Antibody Fv design against a bacterial GYD domain-containing protein

Target sequence: MSTYILFGTYSQDALKKISPRRTAGAAALIKKHGGELKAGYALLGKVDIILIADFPDNAKAMKASIELTRQLGIGFQTAPAVSVEFFDNMMS

Starting Fv, numbered sequentially along each chain: VH: EVQLVESGGGLVQPGGSLRLSCAASGFSIKYSYMSWVRQAPGKGLEWVSVISLFGGTSYADSVKGRFTISRHNSKNTLYLQMNSLRAEDTAVYYCARIDLSDDVWGQGTTVTVSS VL: DIVMTQSPSFLSASVGDRVTITCRASQGIGYNLAWYQQKPGKAPKLLIYAADSLASGVPSRFSGSGSGTEFTLTISSLQPEDFATYYCQQETGNPPWTFGQGTKLEIK

All structures and outcomes below were computed, and none has been verified by experiment.

1. Heavy D103S with light N32V scored about level with the starting design, which remained the template. Heavy 103 traded its salt bridge to target R21 for a hydrogen bond, while light V32 settled against target S19, which the asparagine had only grazed. Heavy CDR-H1 lost its backbone hydrogen bonds to target K31, and new packing elsewhere may have offset the losses.

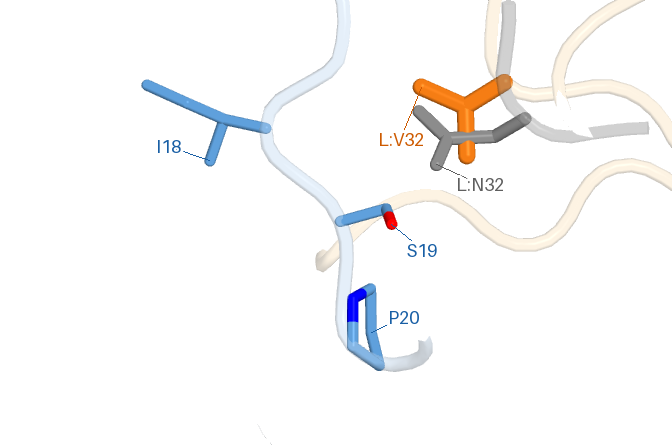
Light N32V beside target I18, S19 and P20, with the old side chain gray, the new one orange and the target blue. The close-ups each come from a single predicted structure, whose polar contacts are dashed; only those that persist from model to model count as bonds in the text.

2. Heavy K30Y, heavy D99Y and light T92I together underperformed in silico. The variant could not be placed reliably on the target, so its contacts were unreadable. In the template, heavy K30 and D99 made backbone hydrogen bonds to target K31 and R21 respectively, and light T92 only brushed target P20. Bulky tyrosines may have crowded those close approaches.

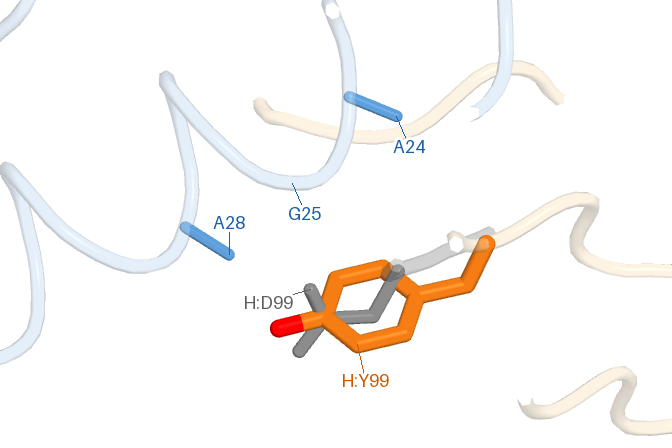
Heavy D99Y near target A24, G25 and A28.

3. The variant with heavy F54H and L100I came out far behind in the prediction, and its binding geometry was uncertain. Heavy F54 in CDR-H2 had covered target strand residues L37, K38 and A39, and heavy L100 in CDR-H3 had rested on target R21. A more polar ring or a β-branched side chain could have spoiled either fit.

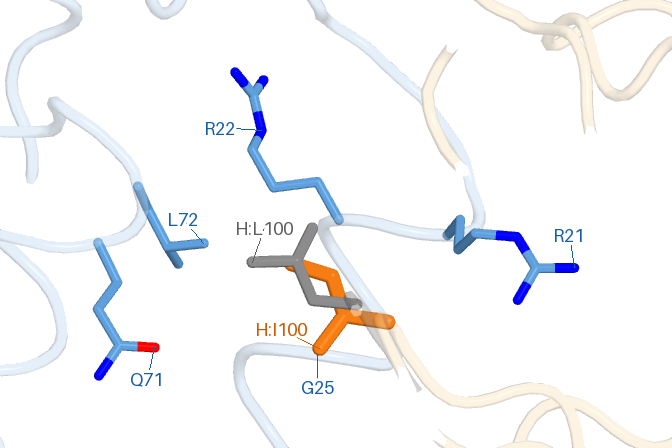
Heavy L100I among target R21, R22, G25, Q71 and L72.

4. Combining heavy F54L, heavy D99N and light G93S gave a poorer predicted binder. Heavy N99 kept the backbone bond to target R21 and added a hydrogen bond to the backbone of target G25, while light 93 stayed marginal to target P20. Heavy L54, however, scarcely reached target K38, and the CDR-H1 backbone bonds to target K31 disappeared. Leucine seemed too small to replace the ring against the strand.

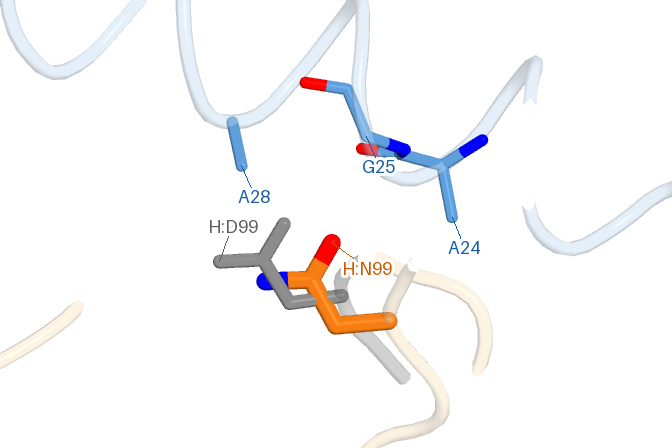
Heavy D99N alongside target A24, G25 and A28.

5. Heavy L53D plus D99E was inferior by the score. No dependable complex emerged. Heavy L53 had lain against T23 and A27 on a target helix, where a carboxylate would probably be desolvated without a countercharge. The longer side chain at heavy 99 may also have contributed.

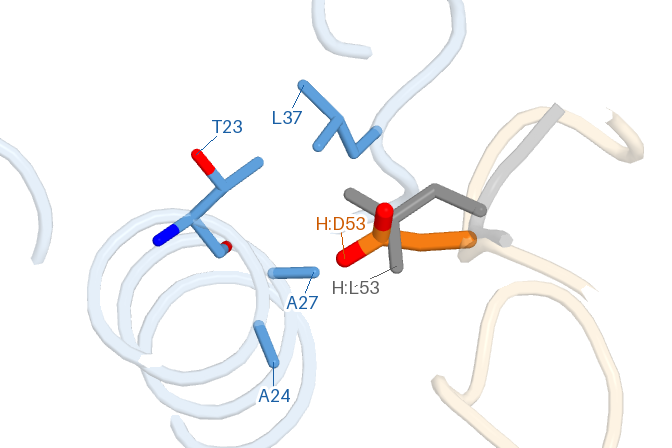
Heavy L53D facing target T23, A24, A27 and L37.

6. Heavy D102H with light S53D outperformed the template in silico and replaced it. In CDR-L2, light S53 had hardly met target K17, but the aspartate formed a salt bridge with it, joining light D52. Light A50 gained a backbone hydrogen bond to the same lysine, and heavy L100 packed against target R22. Heavy 102 made no stable contact before or after, so the acidic pocket around the lysine was the likelier explanation, though it was not tested alone.

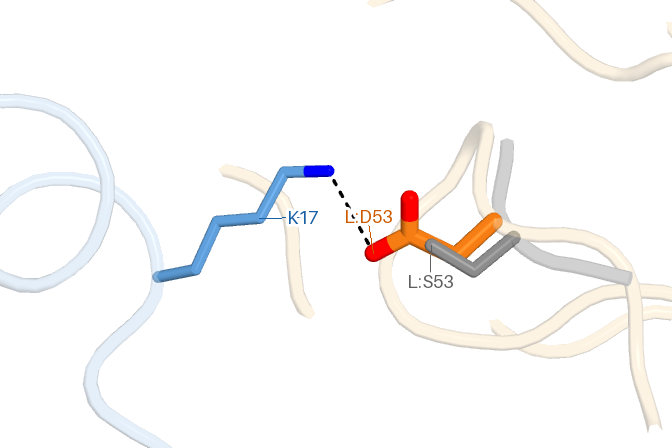
Light S53D next to target K17.

7. With heavy Y31N and S32L, the design came out ahead in the prediction, and both mutations entered the template. Heavy Y31 had simply leaned on target E36, whereas the asparagine hydrogen-bonded to it and to the backbone of target L37. Heavy 32 gave up a hydrogen bond to target K31 and instead packed against target A27, A28 and K31. CDR-H1 thus appeared better matched to both surfaces, with an amide at the polar strand edge and a leucine on the alanine-rich helix.

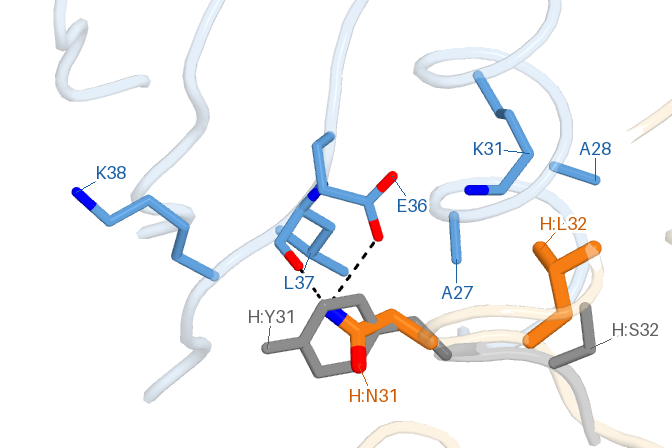
Heavy Y31N and S32L with target A27, A28, K31, E36, L37 and K38.

8. Heavy Y33L and light W97R left the score essentially unchanged and were not kept. Heavy L33 packed on target A24 as the tyrosine had, while light R97 lost most of the tryptophan's contact with target P20. Neither aromatic ring looked indispensable.

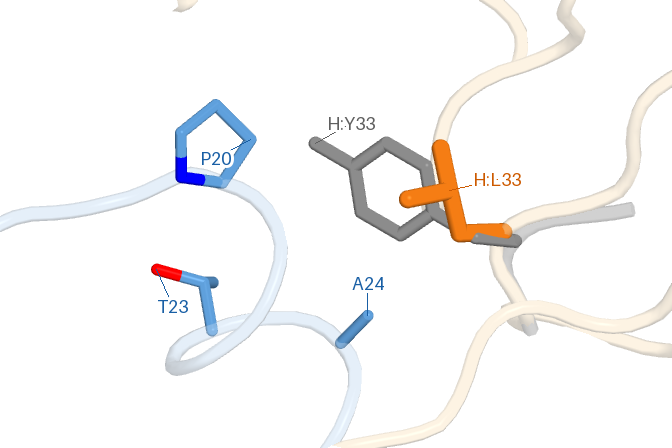
Heavy Y33L near target P20, T23 and A24.

9. A variant carrying heavy S28T, heavy Y33A and light D52E roughly tied with the template, which stood. Heavy T28 hydrogen-bonded to target K31, where serine had only packed, but heavy A33 largely withdrew from target A24. Light E52 preserved the salt bridge to target K17 while approaching the like-charged target D13, and light A50 lost its backbone bond to the lysine. Small gains and losses may have cancelled.

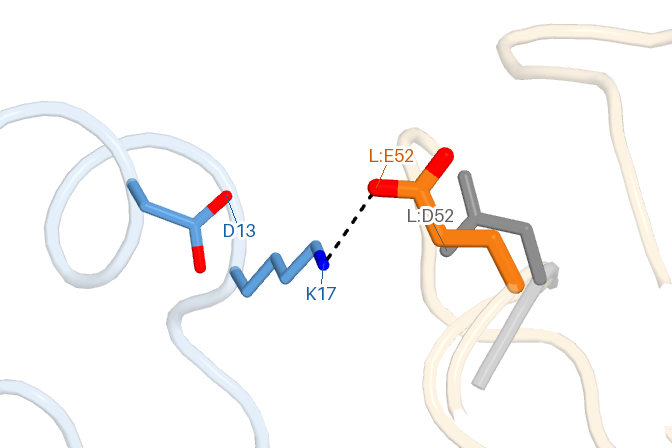
Light D52E with target D13 and K17.

10. Heavy L32F, F54P and I98Q made a much poorer predicted binder. The model found no convincing arrangement for the complex. Every mutation altered a hydrophobic contact: heavy L32 on target A27, A28 and K31, heavy F54 on the strand, and heavy I98 on target R21 and A24. Excess bulk, a lost ring and added polarity were all plausible causes.

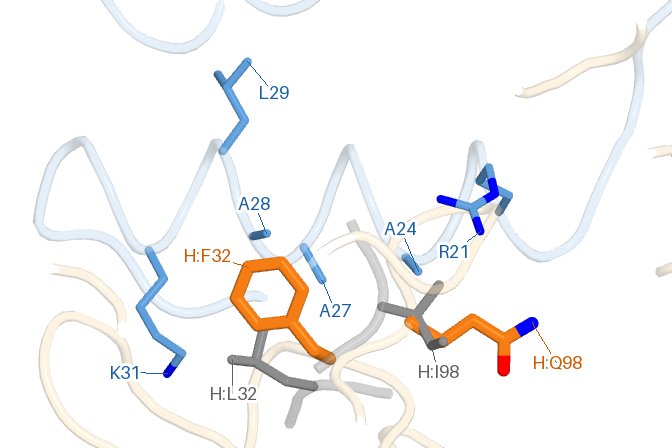
Heavy L32F and I98Q, superposed on the template's pose, near target R21, A24, A27, A28 and K31.

11. Heavy M34F with D99S performed much like the template in silico and was set aside. Heavy 34 had no persistent target contact with either side chain. Heavy S99 retained the bond to target R21, which ran through the backbone and so did not need the carboxylate.

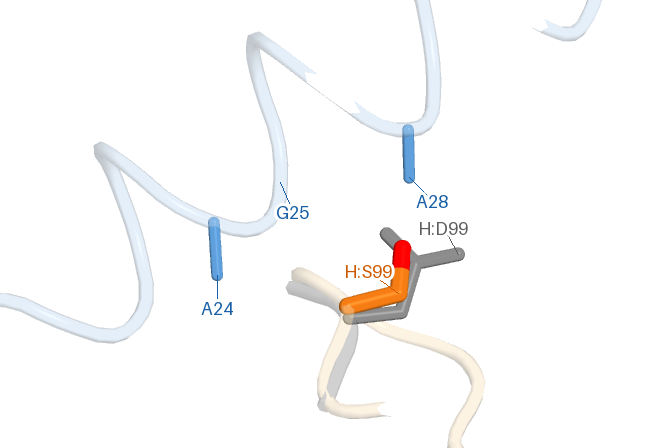
Heavy D99S close to target A24, G25 and A28.

12. Pairing heavy S28T with D99S again made no clear difference in the prediction, and the template was retained. The threonine hydrogen-bonded to target K31 and the serine held the backbone bond to target R21, while heavy L100 slipped off target R22. The added hydrogen bond brought no net benefit in this pairing.

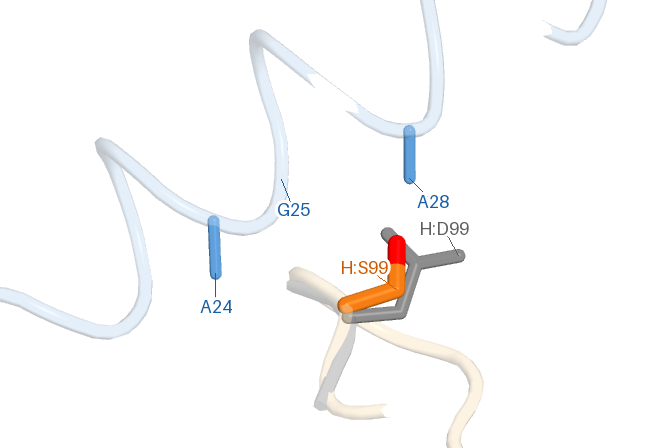
Heavy D99S shown against target A24, G25 and A28.

13. Heavy S28T, M34F and S101D were together superior by the score, and this variant became the template. Heavy T28 once more bonded to target K31, and heavy L100 left target R22. Neither heavy 34 nor heavy 101 engaged the target consistently, before or after. Since S28T and M34F had each appeared in neutral variants, S101D or the combination may have mattered, but the contacts did not explain the gain.

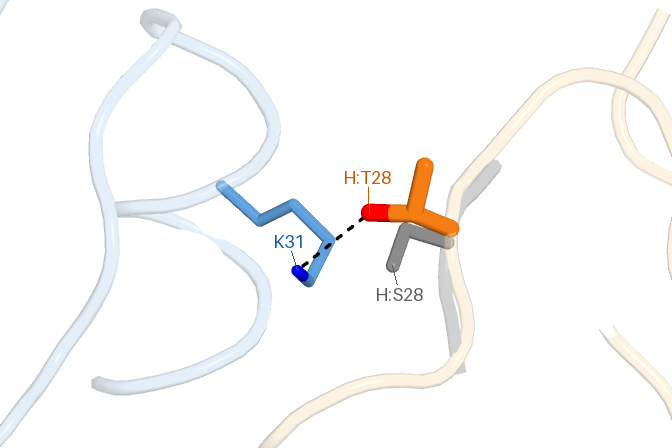
Heavy S28T beside target K31.

14. Heavy T28D, light Y31D and light D53R underperformed by a wide margin in silico. Heavy D28 did form a salt bridge with target K31, but the light chain's hold on target K17 largely unravelled. Light R53 lost the aspartate's salt bridge and sat near the positive target R22, light D52 lost its bridge too, and light A50 let go. Light D31 still touched target K17 but lacked the tyrosine's packing on target K16. Charge reversal beside this basic patch was probably a major cost.

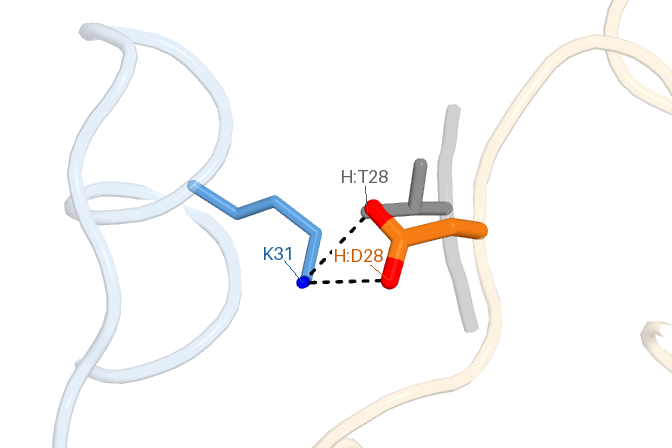
Heavy T28D adjacent to target K31.

15. Heavy L32S with D99G came out behind in the prediction. Heavy S32 left target A27 and A28 uncovered and only skimmed target K31, and neighbouring heavy N31 lost its hydrogen bond to target E36. Heavy G99 kept the backbone bond to target R21, though glycine may have loosened the loop. New contacts, including a salt bridge from heavy K30 to target E36, did not compensate.

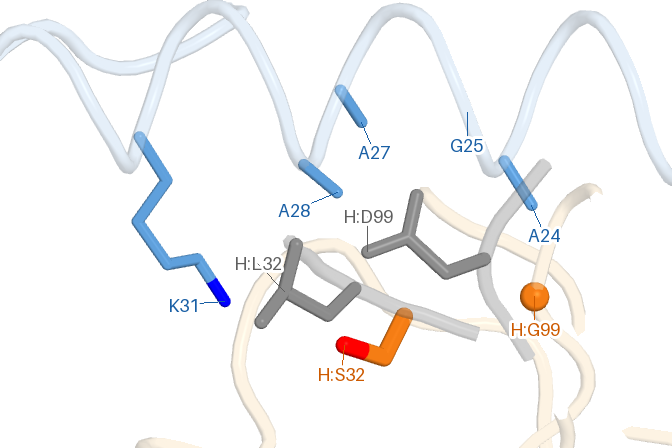
Heavy L32S and D99G with target A24, G25, A27, A28 and K31.

The best design overall was variant 13, carrying heavy S28T, Y31N, S32L, M34F, S101D and D102H, and light S53D. It came out far ahead of the start in the prediction, with a confidently modelled interface.

Final Fv: VH: EVQLVESGGGLVQPGGSLRLSCAASGFTIKNLYFSWVRQAPGKGLEWVSVISLFGGTSYADSVKGRFTISRHNSKNTLYLQMNSLRAEDTAVYYCARIDLDHDVWGQGTTVTVSS VL: DIVMTQSPSFLSASVGDRVTITCRASQGIGYNLAWYQQKPGKAPKLLIYAADDLASGVPSRFSGSGSGTEFTLTISSLQPEDFATYYCQQETGNPPWTFGQGTKLEIK

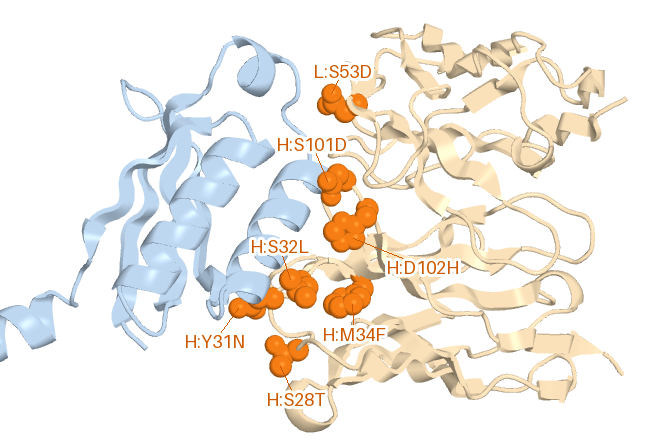
The final complex, with the target pale blue, the binder pale orange and side chains differing from the start as orange spheres.

The predictions favored acids around the target's basic residues: light D52 and D53 for target K17, and light E91 and heavy D103 for target R21, although serine was tolerated at heavy 103. Light Y36, L46 and Y49 and the backbone of heavy 99 and 100 completed the enclosure of that arginine. The target's alanine-rich helix suited medium hydrophobic side chains at heavy L32, L53 and I98. Its strand suited phenylalanine at heavy 54 and an amide at heavy 31, while heavy T28 offered a hydroxyl to target K31. Heavy 33 and light 97 were more permissive.

Because mutations always came in groups, the cautions are inferences. The predictions argued against a positive charge at light 53, a carboxylate at heavy 53, serine or phenylalanine at heavy 32, and histidine, leucine or proline at heavy 54. At heavy 99, serine was the only replacement seen without a predicted loss.